# Designing a minibinder against a bacterial methylated-DNA–protein-cysteine methyltransferase

The target is a bacterial methylated-DNA–protein-cysteine methyltransferase.

Target sequence: MNHFVYAMPQGRLTIVASETALTNIYFGVKELDMPFAPSKITNDAATQLQEYFAKKRTSFDLPIQLKGTPFQLEVWNALRDIPYGQTRTYAQIAETAGRPNAFRAVGSANNRNPLPIVVPCHRVVGSDGDLVGYAYGLKLKRFLLELEGVDVDGLKRR

Starting binder: SKKYKFYGYEVSDEFIELTAELAKENLRKALEEKKKGNIKQAFYYFKNSLLSVRFLSFVLKGDKKEFFEILKELKKIIKEN

Backbone model:
């Protein structure tokens, strides 16, 4: 396990990996009880994130490892199927995760996503087009959606 | 005081300076690891330095003088090691 800090347009990211997979992305500087050094995996993640912010990448090709409850894993895997520049509602994700009435629990799982951006929790919105919650702030959620070409204000016309 | 933007985020002069210092610090660390024979680790620090430079090249497109001063400092570090 290692972690290192990278500069991105929205601020610093702390990227965490095992010897084989990306495990966590934190916004800001985070001190962790593991070696503070870059690795191939953390550098590859940072490279692809830079490409994403520069609009030169629409999907990620990174080894990832997600740890969570069975329900969290179903939610996070459902998020990975949301294409760049598209959105889904919490209810749609709940249905995909096998619990079609559990949209509040989907919201909780969404906010506990260990790999924001790479696992696209920002692409989940309310049924009326409201952005609703985002663990990292609604300003960042709007920024990511608009970067991907989503007409955020147009979601409410739906 | 100059203001730079990247996709709706303001990037402050202080953050640009911090990023330039990170680029220099990681380059020095890369050269230090190379001298110890830790070639893989040296390469990882060098790549990180390049990522900081790449970020600065995007943000400083309209301020070539400031970007070239940062490149000049990086060249000095390489020359002195």
């Amino acid at each position: 396990m290692n972690h290192f800090v990278y500069a991105m347009p929205q601020g610093r990211l702390t990227i965490v990996a095992s010897e084989t997979a990306l495990t966590n992305i934190y916004f800001g500087v985070k001190e962790l009880d593991m070696p503070f050094a870059p690795s191939k995996i953390t550098n590859d993640a940072a490279t692809q994130l830079q490409e994403y912010f520069a609009k030169k990448r629409t999907s990620f090709d990174l080894p990832i490892q997600l740890k969570g409850t069975p329900f969290q894993l179903e939610v996070w895997n459902a998020l990975r199927d949301i294409p760049y520049g598209q959105t889904r509602t919490y209810a749609q994700i709940a249905e995909t995760a096998g619990r079609p009435n559990a949209f509040r629990a989907v919201g909780s799982a969404n906010n506990r996503n260990p790999l924001p951006i790479v696992v696209p929790c920002h692409r989940v919105v309310g049924s009326d087009g409201d952005l609703v919650g985002y663990a990292y702030g609604l300003k960042l959620k709007r920024f990511l959606l608009e970067l991907e070409g989503v007409d955020v204000d147009g979601l409410k016309r739906r | 005081s100059k203001k730079y933007k990247f996709y709706g985020y303001e990037v402050s002069d202080e953050f640009i300076e911090l990023t330039a210092e990170l680029a220099k610090e990681n380059l020095r660390k890369a050269l230090e690891e190379k001298k110890k024979g830790n070639i893989k680790q040296a390469f990882y620090y060098f790549k990180n330095s390049l990522l900081s430079v790449r970020f600065l090249s995007f943000v400083l497109k309209g301020d070539k003088k400031e970007f070239f001063e940062i490149l000049k400092e990086l060249k000095k570090i390489i020359k002195e090691n």

Every structure and outcome here is a prediction, with no binding measurements behind it.

## 1. F6Y and Y44S

With F6Y in a binder loop and Y44S in helix 2, the modelled interface deteriorates relative to the starting binder, which remains the reference. One mutation adds a hydroxyl and the other removes a ring, but neither binder docks reliably enough for contacts to explain the result.

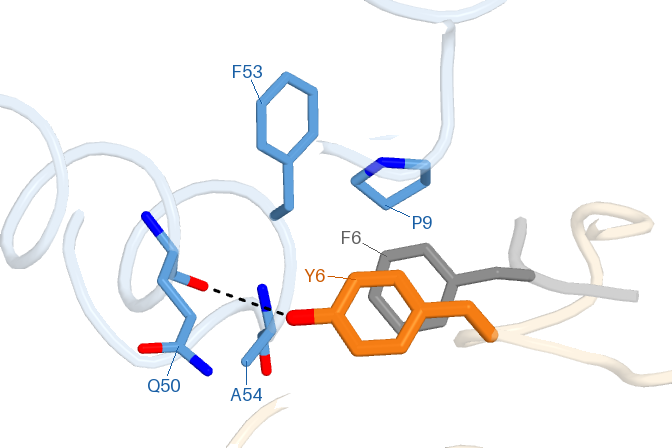
F6Y with target Pro9, Gln50, Phe53 and Ala54, showing the old side chain in gray, the new one in orange and target residues in blue. Here and below, any dashes link polar atoms that lie close in one sampled model; the discussion ignores those that don't recur across predictions.

## 2. F15T and R54S

Pairing F15T in helix 1 with R54S in helix 2 is computed to be unfavorable. Small polar residues replace an aromatic ring and a positive charge. This may remove useful binding surface, though the binder's placement remains uncertain.

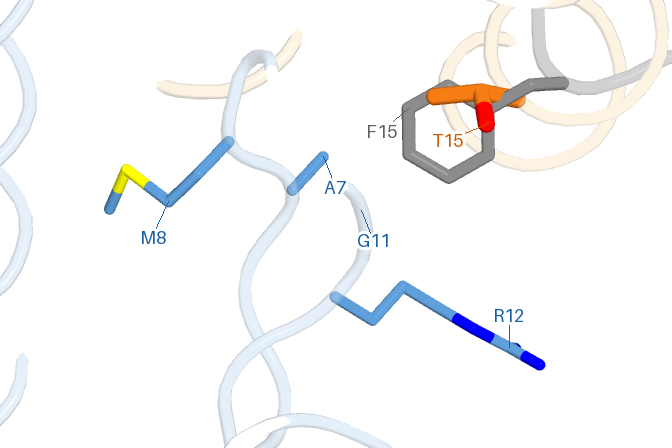
F15T with target Ala7, Met8, Gly11 and Arg12.

## 3. G8Y and T19Y

G8Y in the loop and T19Y in helix 1 make the modelled interface deteriorate. Both add bulk, and losing glycine restricts the backbone, but without a dependable binding geometry the cause stays open.

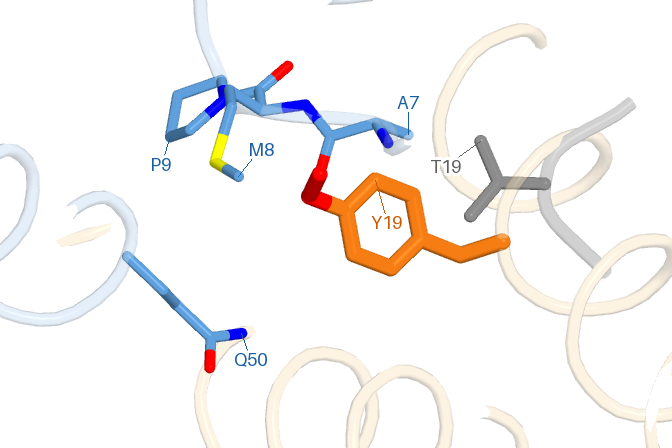
T19Y with target Ala7, Met8, Pro9 and Gln50.

## 4. Y45T and F58L

The helix 2 mutations Y45T and F58L are computed to be unfavorable. The helix loses two aromatic rings, and there are no trustworthy contacts to show which loss matters.

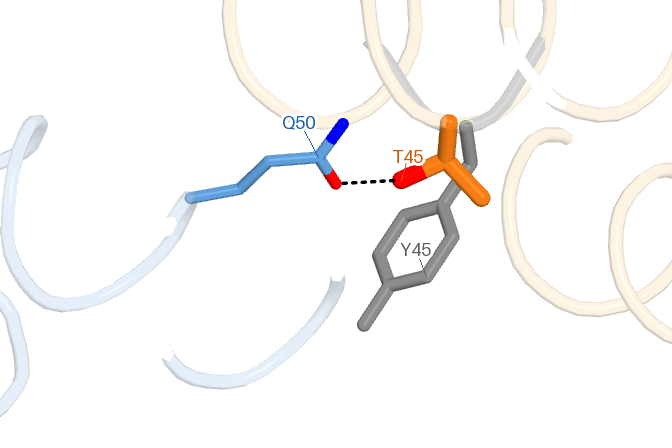
Y45T with target Gln50, the old binder superimposed on the new pose.

## 5. G8Y and Y9T

Combining G8Y and Y9T leaves the modelled interface about level with the reference. In effect, a tyrosine moves one place along the loop. Docking stays unresolved, and neither mutation is kept.

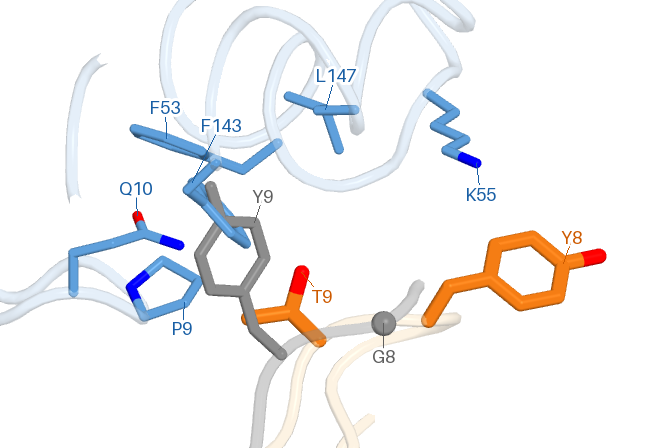
G8Y and Y9T with target Pro9, Gln10, Phe53 and Phe143, the old binder superimposed on the new pose.

## 6. N48L

When helix 2 carries N48L alone, the modelled interface deteriorates. A branched hydrocarbon apparently suits this position less well than the polar amide, although neither binder is placed firmly enough to show why.

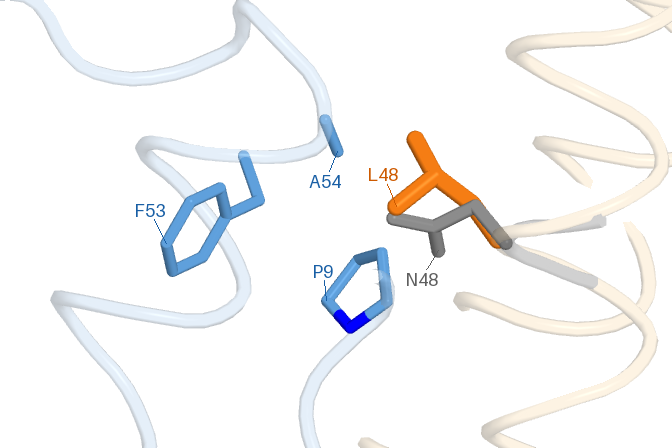
N48L with target Pro9, Phe53 and Ala54, the old binder superimposed on the new pose.

## 7. F15W

F15W in helix 1 is computed to be roughly neutral. The larger ring does not settle how the binder docks, and the starting sequence is still the reference.

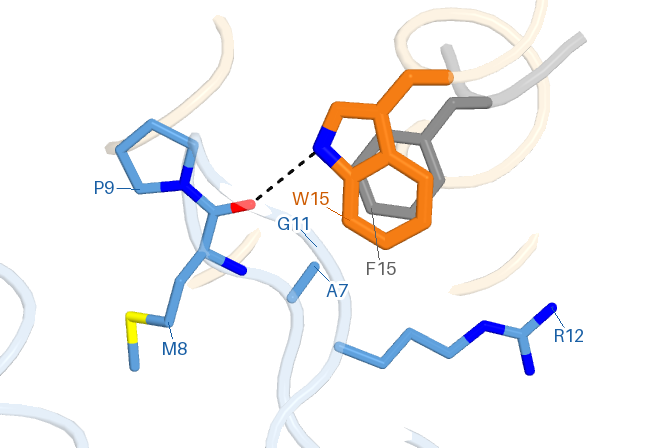
F15W with target Ala7, Met8, Pro9, Gly11 and Arg12.

## 8. L22E

With L22E in helix 1, the modelled interface improves. The Leu22 binder has no reliable placement, whereas this design adopts a defined one in which binder Glu22 forms a salt bridge with Arg12 on a target strand. Charge pairing plausibly helps select one orientation, something leucine cannot offer an arginine. This design becomes the reference.

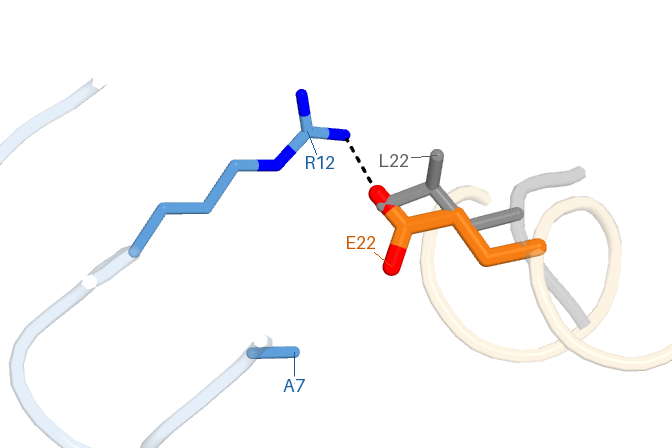
L22E with target Ala7 and Arg12.

## 9. Y45F and N48E

Y45F and N48E, both in helix 2, are computed to be strongly unfavorable. In the reference, binder Tyr45 rests against target Phe4 and Pro38, and binder Asn48 against target Phe4 and Tyr6. After the mutations, the docking is no longer dependable. Burying a carboxylate beside aromatic rings may be costly, but the missing tyrosine hydroxyl could also contribute.

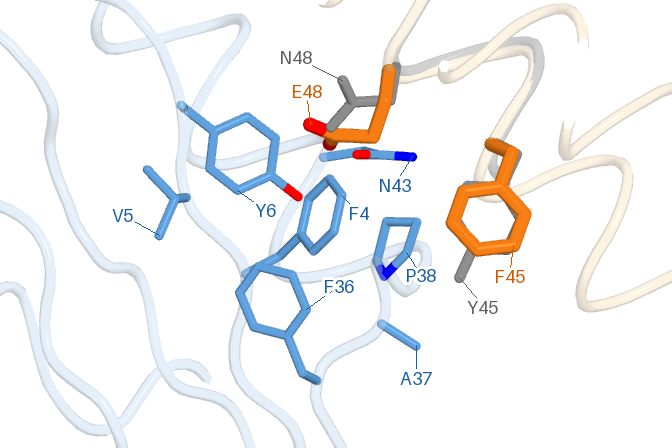
Y45F and N48E with target Phe4, Tyr6 and Pro38, the variant superimposed on the earlier design's pose.

## 10. Y45E and L51V

The modelled interface deteriorates sharply with Y45E and L51V in helix 2. Binder Leu51 normally lies against target Tyr6 and Thr47 and makes a backbone hydrogen bond to target Gln50, but the variant has no clear placement. Valine has less reach and favors helices less, while glutamate puts a charge where binder Tyr45 meets nonpolar rings. Either could account for the loss.

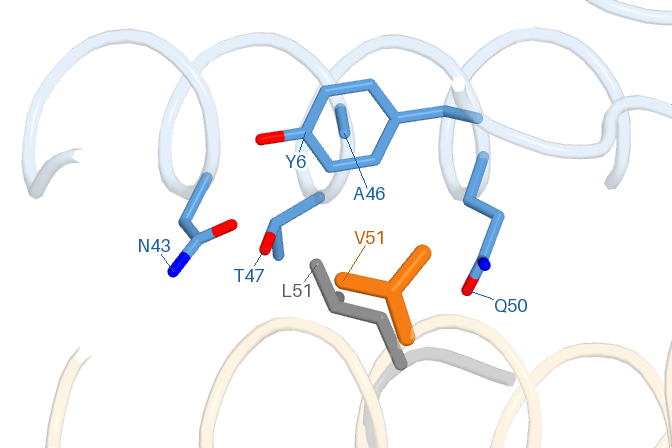
L51V with target Tyr6, Thr47 and Gln50, the variant superimposed on the earlier design's pose.

## 11. F58Y

F58Y in helix 2 makes little difference to the modelled interface. Binder Phe58 sits against target Ala54, whereas Tyr58 only grazes target Lys56. The added hydroxyl seems to bring no net benefit, so phenylalanine stays.

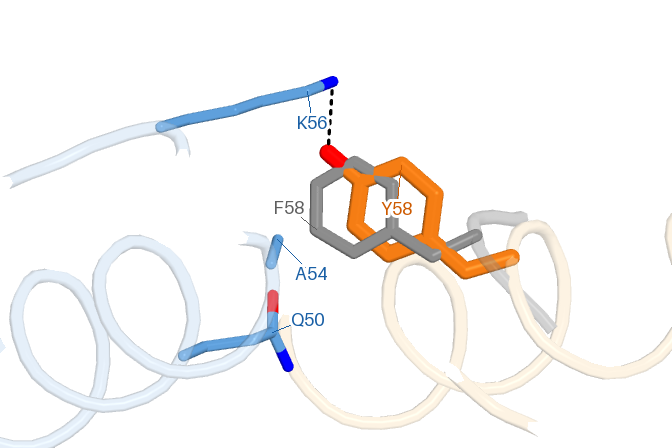
F58Y with target Gln50, Ala54 and Lys56.

## 12. Y44G

On its own, Y44G in helix 2 is computed to be unfavorable. Binder Tyr44 covers target Pro38, Ser39 and Lys40, with a backbone hydrogen bond to target Asn43. With glycine, the placement becomes uncertain. Glycine retains the backbone groups, so lost side-chain packing or a floppier helix is the likelier cause.

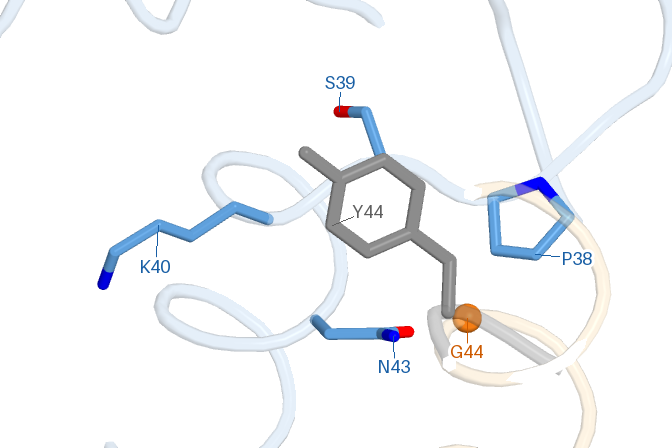
Y44G with target Pro38, Ser39, Lys40 and Asn43.

## 13. T19A

The modelled interface holds about steady with T19A in helix 1. Binder Thr19 just brushes target Ala7, and Ala19 makes no consistent contact, while binder Phe15 gains one with target Pro9. Threonine appears to contribute little here, and the mutation is not carried forward.

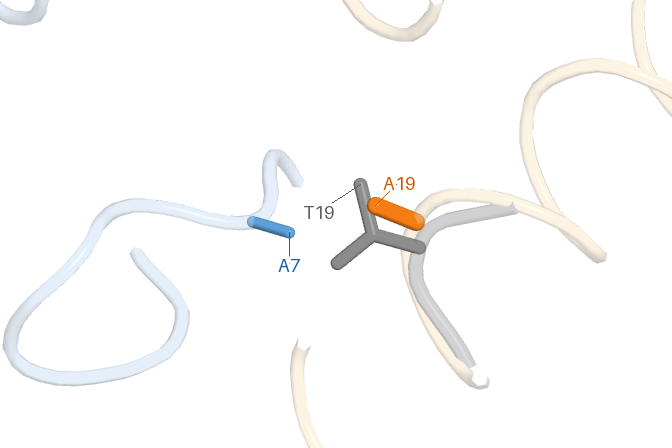
T19A with target Ala7.

## 14. Y44Q and F58K

Introducing Y44Q and F58K into helix 2 is computed to be highly unfavorable. The reference sets binder Tyr44 against target Pro38 through Lys40 and binder Phe58 against target Ala54, but the variant cannot be placed reliably. Flexible polar side chains probably cover these patches poorly, and the lysine might also be repelled by target Lys55 and Lys56. The two mutations' effects cannot be separated.

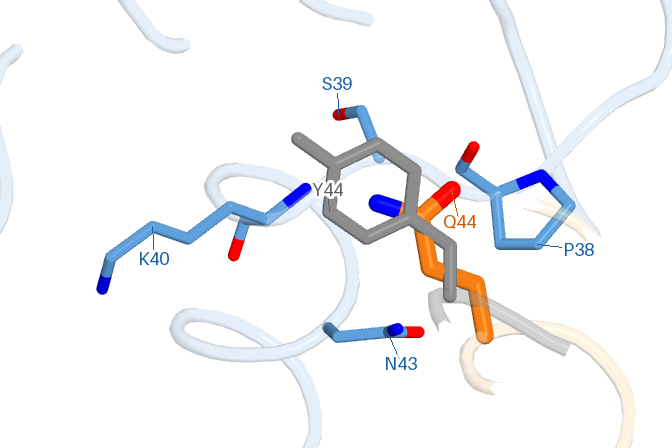
Y44Q with target Pro38, Ser39, Lys40 and Asn43.

## 15. Q41M and N48A

With Q41M and N48A in helix 2, the modelled interface improves greatly. Binder Gln41 hydrogen-bonds to the backbone of target Pro38, whereas Met41 only skims target Ala37 and Pro38. Binder Ala48 keeps the contact Asn48 makes with target Phe4 and exchanges target Tyr6 for Pro38. Further along, binder Phe55 now meets target Ala7.

A small, helix-favoring alanine may let the helix seat more snugly, which would fit the poorer results of the designs carrying leucine or glutamate there. Neither mutation is tested alone, however, so the credit belongs to the pair. Both join L22E in the new reference.

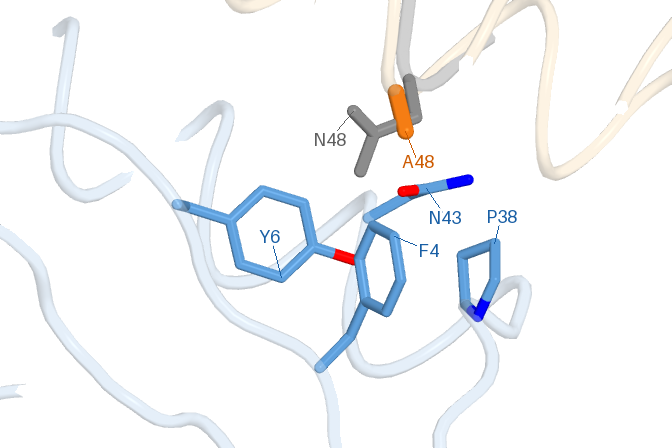
N48A with target Phe4, Tyr6, Pro38 and Asn43.

## 16. Y7N and Y44L

Y7N in the loop and Y44L in helix 2 are together computed to be favorable. Binder Tyr7 touches target Ala54 and hydrogen-bonds to its backbone, while Asn7 bonds to the backbone of target Phe53 and leans on target Lys55. Binder Leu44 preserves the tyrosine's contacts with target Pro38, Ser39 and Lys40, along with the backbone hydrogen bond to target Asn43. Binder Phe58 also regains its contact with target Ala54.

Hydrophobic bulk thus seems sufficient at binder position 44, even without a ring, though either mutation could drive the gain. Both are kept.

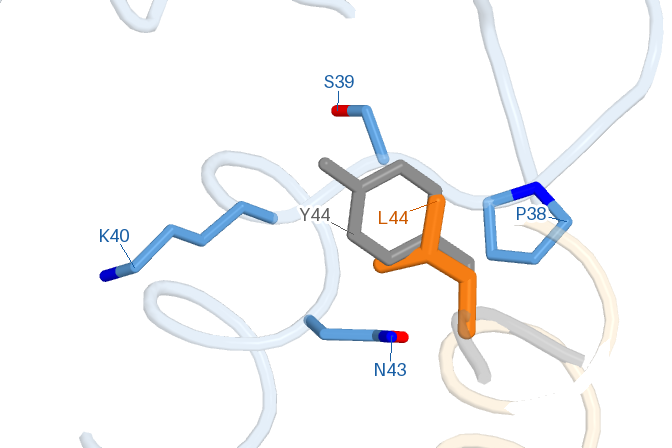
Y44L with target Pro38, Ser39, Lys40 and Asn43.

## What this target wants from a binder

Design 16 is the best overall, carrying Y7N, L22E, Q41M, Y44L and N48A. Its interface is confidently modelled and greatly improved over the start.

Final binder: SKKYKFNGYEVSDEFIELTAEEAKENLRKALEEKKKGNIKMAFLYFKASLLSVRFLSFVLKGDKKEFFEILKELKKIIKEN

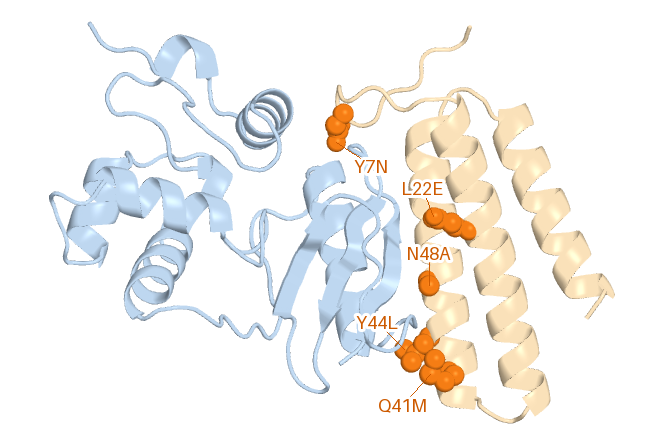
The final complex, with the target in pale blue, the binder in pale orange and side chains that differ from the start as orange spheres.

The predictions favor a largely nonpolar face on binder helix 2. Leu44 covers target Pro38 through Lys40, Tyr45 and the small Ala48 meet target Phe4, and Leu51 lies against target Tyr6, Ala46 and Thr47. Binder Phe55 extends this face to target Ala7 through Pro9, and Phe58 to target Ala54. Outside that helix, binder Phe6 and Tyr9 gather around target Pro9, while binder Phe15 meets target Ala7, Gly11 and Arg12. Many of these roles rest on modelled contacts or paired mutations.

Around that face, the predictions favor polar groups with matching partners. Binder Glu22 opposite target Arg12 is the clearest case, being the only gain from a single mutation. Binder Arg54 forms a salt bridge with target Glu51 and a hydrogen bond to target Gln50, and binder Asn7 reaches the target backbone at Phe53.

The predictions argue against glycine at binder position 44 and, in the starting background, leucine at 48. Less directly, the paired mutations warn against polar replacements at 44, charges at 45, 48 or 58, and a shorter side chain at 51. Enlarging the rings at 15 or 58 brings no computed advantage.